# Side-chain substitutions in a minibinder against a CheW-like domain

The target is a CheW-like domain-containing protein from Zetaproteobacteria, possibly a single domain of it.

Target sequence: MSQMKTSRSRLLTCQVDNQWLALAVEELSEVVTPQRRTEMPLSPKSVNGLINLRGKILTELDIRKILELPPREDETLYRTIILEGLDGEGFGLTVDAVGEVINMQVENYESTPDSLNDCWKSVCHGVLKQDKGILIMLDVAKLIAKSMPEVPER

Starting binder, 69 residues: MNPKVRRFKRIALANFRKWFRQNPGKTPKDFENMVKRMLAEVEEPGIKEIYEESLKVFQKLLAEYEAEQ

A model of the two together, with the target as the first chain:
């Protein structure tokens, strides 16, 4: 999975709270419409619950809750990105909308700007400059870590 | 152990005492009954198995909590 940082990948664009994001297509398996979820007791607030996608049990994460953003005005208007290759755990990430698949232009990539809003800074590995603004390059590992805060162990 | 159960065990340890602080007057039995009611409504077999294994974890935590009171 670390090879994703060095590859010239196709990117899926998506939107959360009017901010455009991107992640490499290699980091996802599919995009699905809203699924029935089953709540788990004591789960973090950012975890919507478990979903069953054709027999595969996935943990559904809500990026708005991870980032402490306001809830969607219409809770039925979202898509779930199914994340790939996460150490045997299956995750789905709810986003407000899914956009186009684009080719990454490496010359337009920059490391995370110091001026970027702190909430987005906490879950990205860089930005991609576009004609119409920036894409925040989502760091899936940071996002999952933020969704499930470190706890005392042992 | 199912990776989701292992992850929920770690989360449960962090959130367990918080739940009782946020729900004054609730007892360990109240918590256990809540989980059992939620489990009874779970229809998906794979999710039901995760729930059942998680309930065993919760029961051990509740026993430890009661011993401290």
């Amino acid at each position: 999975m670390s090879q994703m940082k060095t590859s010239r990948s196709r990117l899926l664009t998506c939107q959360v709270d009017n901010q455009w994001l991107a992640l490499a297509v290699e980091e996802l398996s599919e995009v699905v419409t809203p699924q029935r979820r089953t709540e788990m007791p004591l789960s973090p607030k950012s975890v919507n619950g478990l979903i069953n996608l054709r027999g595969k049990i996935l943990t559904e994460l809500d990026i708005r809750k991870i980032l402490e953003l306001p809830p969607r005005e219409d809770e039925t208007l979202y898509r779930t990105i199914i994340l790939e290759g996460l150490d045997g755990e299956g995750f789905g990430l709810t986003v407000d909308a899914v956009g186009e698949v684009i080719n990454m232009q490496v010359e337009n990539y920059e490391s995370t700007p110091d001026s970027l809003n702190d909430c987005w800074k906490s879950v990205c590995h860089g930005v991609l400059k576009q004609d119409k603004g920036i894409l925040i390059m989502l760091d899936v590992a940071k996002l999952i870590a933020k969704s499930m805060p470190e706890v005392p162990e042992r | 152990m199912n990776p989701k159960v292992r992850r929920f065990k770690r989360i449960a340890l962090a959130n367990f005492r918080k739940w009782f602080r946020q729900n004054p007057g609730k007892t360990p039995k109240d918590f256990e009954n809540m989980v059992k009611r939620m489990l009874a409504e779970v229809e998906e077999p794979g999710i039901k198995e995760i729930y059942e294994e998680s309930l065993k974890v919760f029961q051990k935590l509740l026993a430890e909590y009661e011993a401290e009171q």

The site combines strands and loops. Target L50, I57 and L58 offer nonpolar strand surface alongside polar N52 and T59. A target loop presents M40, P41, L42 and P44, while acidic E89 and the stretch from M148 to V151 complete the site. The binder meets this surface with three helices and a connecting loop.

All structures and binding outcomes here are computed predictions, with nothing measured experimentally. Each variant is made from, and compared with, the working design, meaning the best one so far.

## 1. R7N + M38I + I50F

Predicted binding drops with these substitutions. In the starting binder, R7 forms a salt bridge with target E89, M38 rests on target E39 and P41, and I50 meets target L50 and I57. The variant cannot be placed reliably. Lost charge pairing or crowding by phenylalanine could contribute, but the effects cannot be separated.

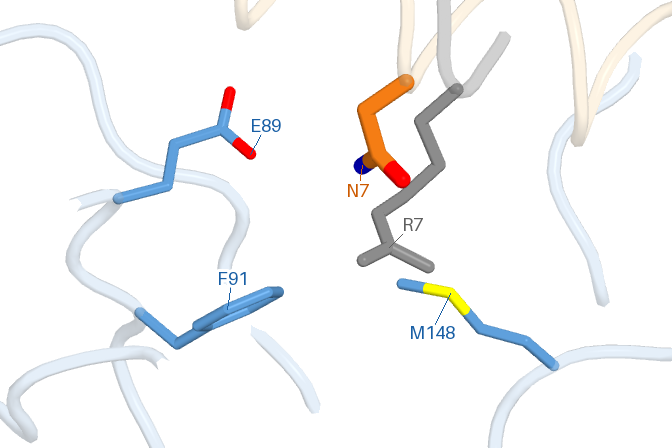
Binder R7N with target E89, F91 and M148, showing the old side chain in gray, the new one in orange and target residues in blue. Each close-up shows one of several predicted models, with close polar atoms joined by dashes; a bond that most other predictions lack is treated as absent in the text.

## 2. R10Y + A12Y + V42Y

The modelled grip of this variant loosens. Binder R10, A12 and V42 only graze target V151, L42 and T38, respectively, and with tyrosines there no dependable complex emerges. Light contact need not mean spare room for a ring, particularly where it replaces alanine.

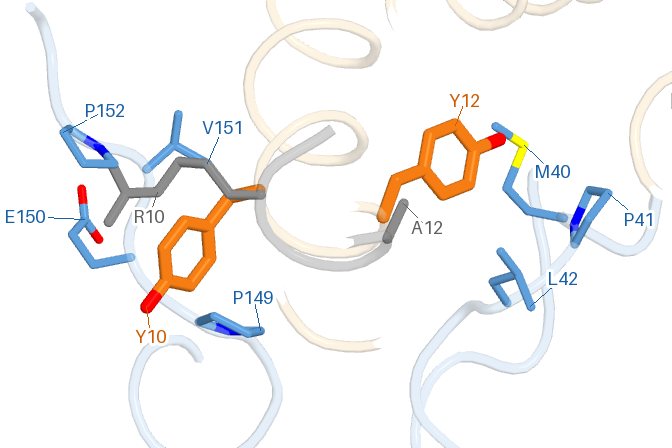
Binder R10Y + A12Y with target M40 to L42 and P149 to P152.

## 3. F16H

Applied to the working design, F16H is predicted to be roughly neutral and is not kept. Binder F16, on helix 1, lies against target L42, which the smaller, more polar histidine hardly reaches. Small shifts elsewhere may balance out: binder I11 gains target L42 and binder A14 gains target P149, while binder F8 and E44 lose some packing.

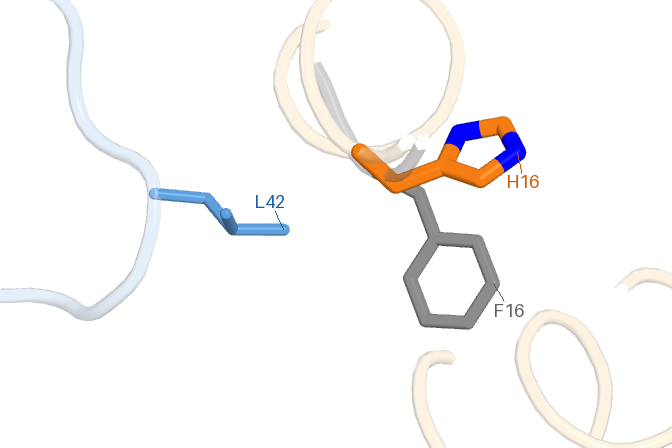
Binder F16H beside target L42.

## 4. I47Q

The I47Q variant is set aside, with far worse predicted binding. Binder I47, on helix 3, nestles among target T38, L50 and I57. With glutamine, the binding mode becomes uncertain. The likely problem is an amide that must shed water in a largely nonpolar patch with little hydrogen bonding in return.

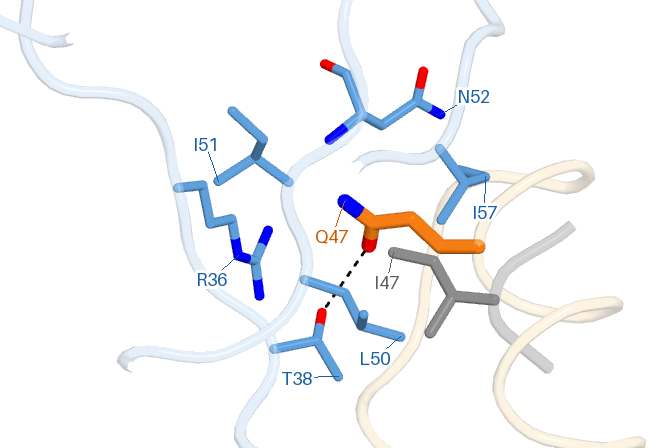
Binder I47Q with target residues including T38, L50, I51 and I57.

## 5. F16Y + V42A + I50K

Computed binding falls steeply with this combination. The variant has no trustworthy placement, so only the old contacts can guide us. Lysine puts a charge where binder I50 meets target L50 and I57, a plausible penalty. However, binder position 16 also gains a hydroxyl near target L42, and binder position 42 shrinks near target T38.

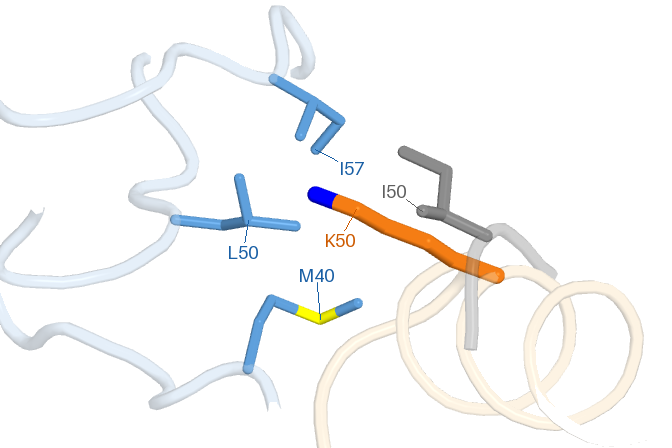
Binder I50K, laid onto the earlier design's pose, with target M40, L50 and I57.

## 6. E44H + I47D + Y51I

The predicted grip loosens greatly. In the working design, binder E44 hydrogen-bonds to target N52 and binder I47 occupies the nonpolar strand patch. Binder Y51 covers target T38, M40 and P41 while bonding to the backbone of target E39. No convincing complex survives their replacement. Burying aspartate should be costly, and isoleucine lacks tyrosine's reach and hydroxyl, so several causes are possible.

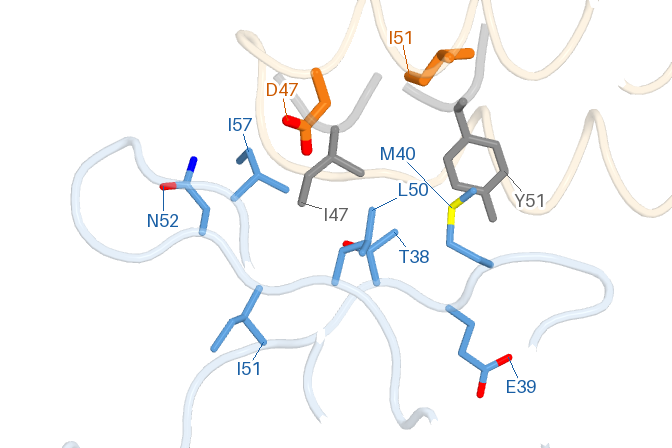
Binder I47D + Y51I, laid onto the earlier design's pose, with target T38 to M40, L50 to N52 and I57.

## 7. F31L + I47W

Applied to the working design, this pair strongly disfavors predicted binding. Binder F31 on helix 2 normally contacts target L42, and where either new side chain settles is unclear. Tryptophan keeps binder position 47 hydrophobic but may be too large for the space among target T38, L50 and I57. A cost from F31L remains possible too.

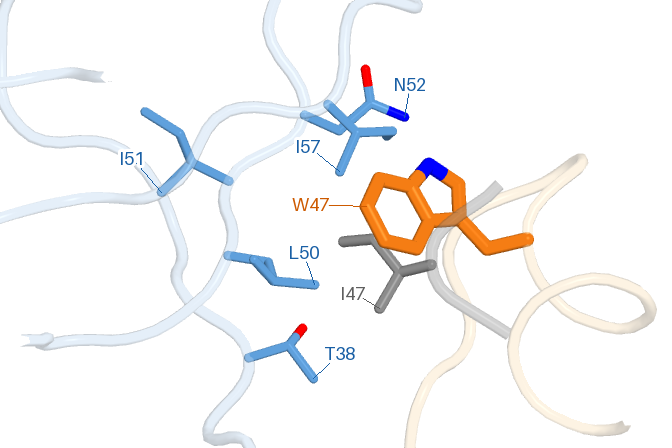
Binder I47W, laid onto the earlier design's pose, with target T38, L50 to N52 and I57.

## 8. Y51Q

The Y51Q variant is expected to bind far worse, and the starting binder remains the working design. Glutamine removes the ring lying across target T38, M40 and P41, and the binder no longer docks convincingly. Since glutamine can still form hydrogen bonds, the loss probably reflects tyrosine's broad surface or its reach to the target E39 backbone.

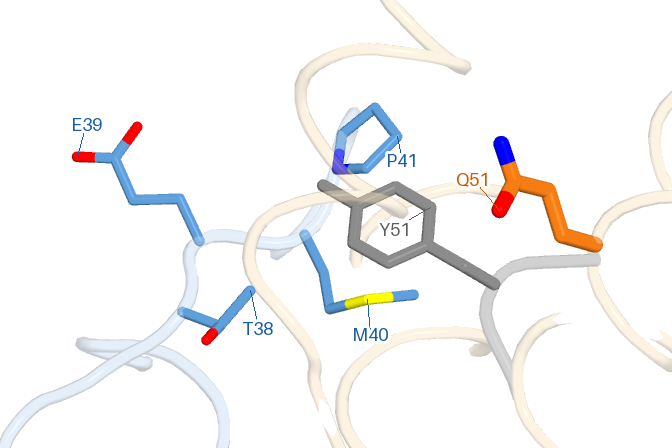
Binder Y51Q with target T38, E39, M40 and P41.

## 9. I11W

Predicted binding rises sharply with I11W, which enters the working design. Isoleucine at this helix 1 position contacts target P44 and M148. Tryptophan keeps both and extends to target S43, V47 and P149, although binder F8 gives up target S43. The indole appears to fill space between the target's P44 loop and its C-terminal stretch, where prolines make good partners for an aromatic face.

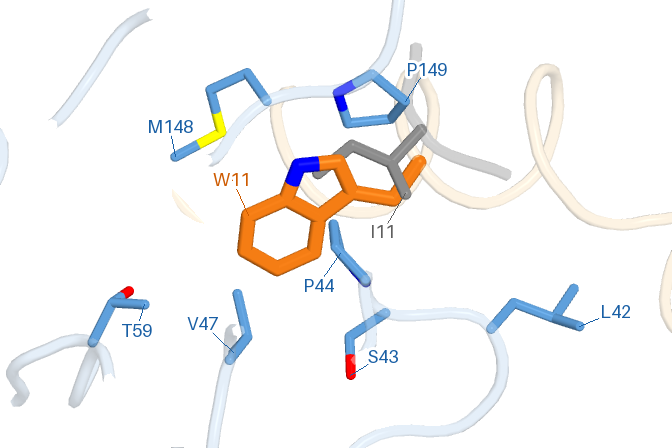
Binder I11W with target residues including S43, P44, V47, M148 and P149.

## 10. R10I

The modelled grip of the R10I variant neither tightens nor loosens appreciably, so arginine stays. Binder position 10 trades a glancing contact with target V151 for one with target P149, while binder R7 and I50 lose a little packing. This position seems too peripheral for added hydrophobicity to pay.

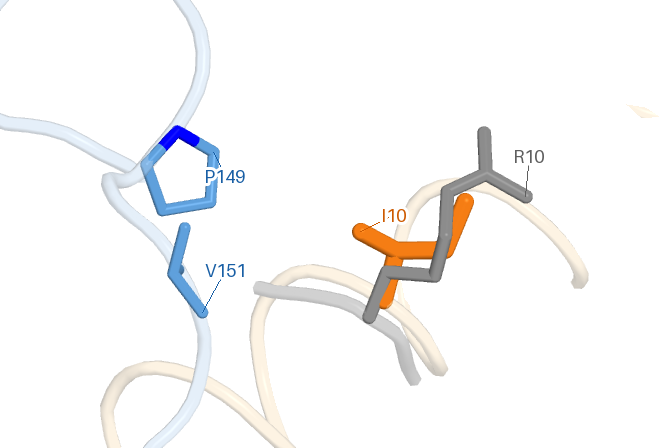
Binder R10I with target P149 and V151.

## 11. F16L

Applied to the working design, F16L favors predicted binding and is carried forward. Leucine maintains the packing against target L42 that histidine largely lost. On helix 3, binder S54 now reaches target M40, and binder F58 moves from target L42 to M40. A smaller side chain that remains nonpolar may let the helices settle better around this loop.

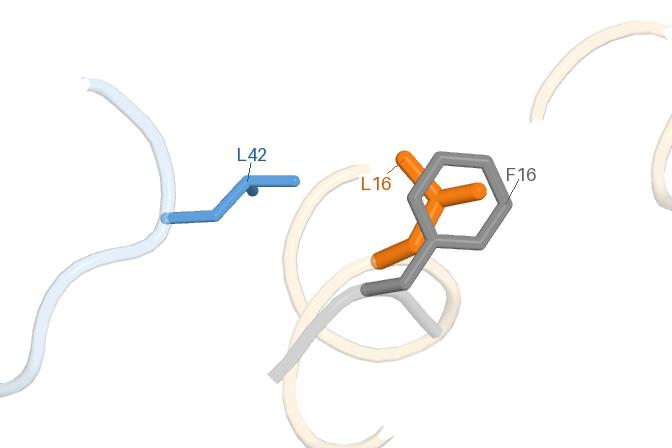
Binder F16L beside target L42.

## 12. K4T + I50L

This variant brings no clear predicted gain or loss and is not kept. Binder K4 runs along target L50, I57 and L58, hydrogen-bonding to target T59 and the G90 backbone, whereas threonine only skims the area. Leucine at binder position 50 preserves contact with target I57. The contacts do not explain the level outcome: either lysine matters less than it appears to, or leucine compensates.

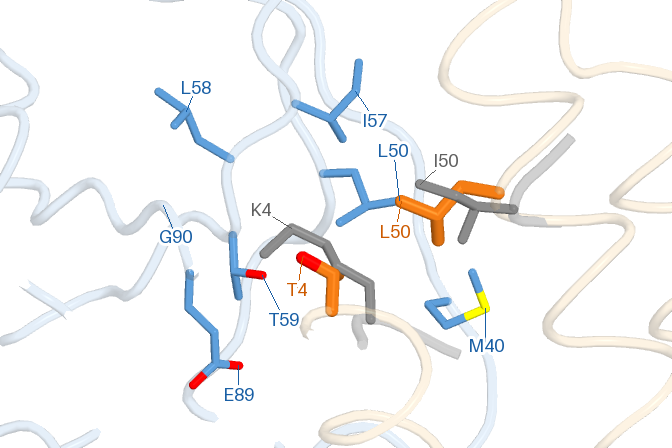
Binder K4T + I50L with target residues including L50, I57, T59 and G90.

## 13. R10Y + N15Q + I50E

Computed binding drops heavily with these substitutions, and the variant's position on the target is unresolved. Binder N15 hydrogen-bonds to the target L42 backbone, a geometry that glutamine's extra methylene could upset. Glutamate at binder position 50 would put charge against target I57, much as lysine would in variant 5. Binder R10 makes only marginal contact, though its replacement cannot be cleared of blame.

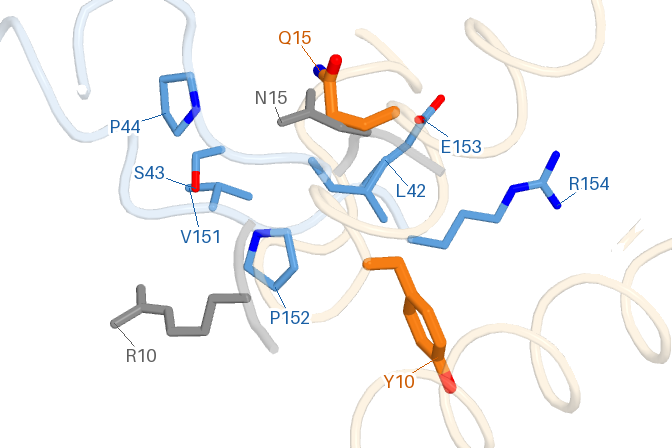
Binder N15Q + R10Y, laid onto the earlier design's pose, with target L42 to P44 and V151 to R154.

## 14. K4P + R7M

The predicted grip of this variant is much looser. Binder P4 retains only target I57 among lysine's partners, losing the hydrogen bonds to target T59 and G90. Binder M7 lies against target T59 and M148 but cannot form the salt bridge to target E89. Since K4T was tolerated alongside I50L, the trouble may be proline's backbone constraint near the start of helix 1, or the loss of polar contacts at both positions together.

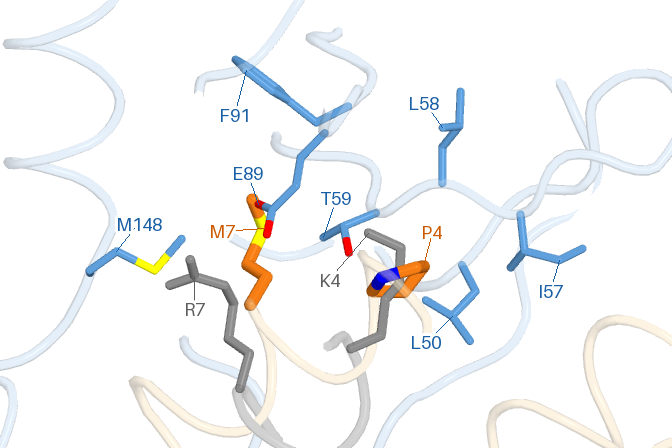
Binder K4P + R7M with target residues including I57, T59, E89 and M148.

## 15. E44D + I50L

This variant is kept, as it is predicted to bind better. Binder D44 retains the hydrogen bond to target N52 on a shorter side chain, and binder L50 still meets target I57. Binder V42 now rests on target T38, while binder K4 exchanges its hydrogen bonds to target T59 and G90 for one to the target I57 backbone. Aspartate may draw the binder loop closer, but neither substitution is tested alone.

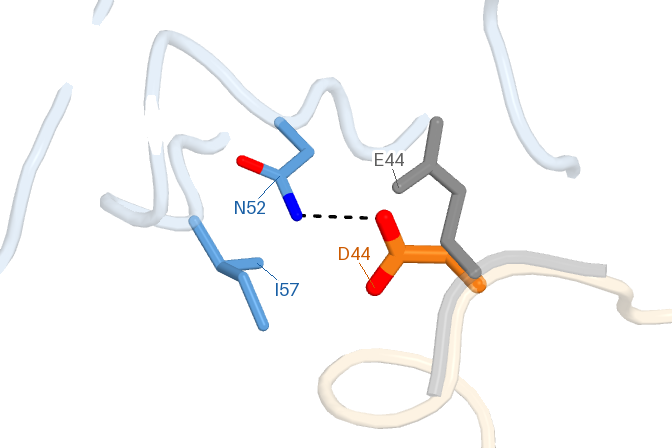
Binder E44D with target N52 and I57.

## 16. R7Q + M38R + F58L

Predicted binding rises, and all three substitutions join the working design. Binder Q7 replaces the salt bridge to target E89 with a hydrogen bond to target T59, and binder K4 recovers its bonds to target T59 and G90. Binder R38 and L58 only brush the target loop that their predecessors lay against, and binder F8 shifts from target M40 and L50 to P41. The polar network around target T59 may outweigh the lost packing, though the credit belongs to the combination.

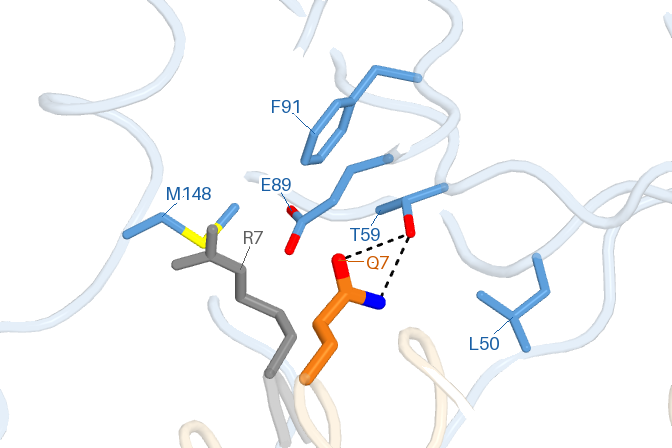
Binder R7Q with target L50, T59, E89, F91 and M148.

## 17. W11V

The modelled grip of the W11V variant loosens drastically, so tryptophan stays. Binder W11 spans target M40, S43, P44, V47, T59 and P149, of which valine reaches only P44. Binder Q7 also shifts its packing from target T59 to F91 and M148. Like the original isoleucine, valine appears too small to fill this space.

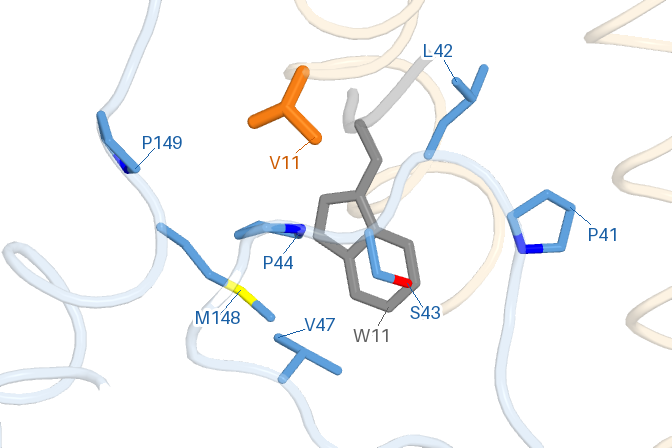
Binder W11V with target residues including S43, P44, V47 and P149.

## The best design and what the target favors

The best design is variant 16, predicted to bind far better than the start, with a confidently modelled interface. It carries R7Q + I11W + F16L + M38R + E44D + I50L + F58L.

Final sequence: MNPKVRQFKRWALANLRKWFRQNPGKTPKDFENMVKRRLAEVEDPGIKELYEESLKVLQKLLAEYEAEQ

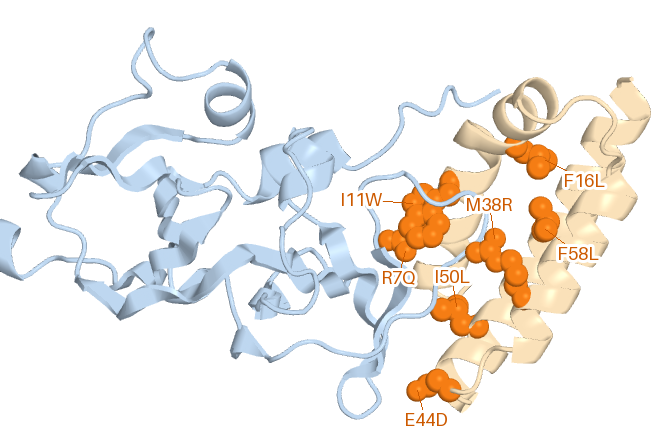
The whole final complex, with the target in pale blue, the binder in pale orange and side chains that differ from the start as orange spheres.

The predictions favor well-fitted hydrophobic side chains, and the clearest evidence is at binder positions 11, 47 and 51. They prefer a large aromatic, tryptophan, between target P44 and P149, isoleucine against target L50 and I57, and tyrosine over target M40 and P41. Binder L16, W19 and F31 gather around target L42, with leucine preferred to phenylalanine or histidine at position 16. Binder position 50 suits leucine or isoleucine against target I57.

Hydrogen bonds accompany this packing: binder K4 and Q7 to target T59, binder N15 to the target L42 backbone, and binder D44 to target N52. Their individual worth is less certain, and the salt bridge to target E89 appears replaceable.

The predictions argue most directly against shrinking binder position 11 or putting glutamine at 47 or 51. On the weaker evidence of combined substitutions, they also discourage charged or aromatic side chains at binder positions 47 and 50, and proline at position 4.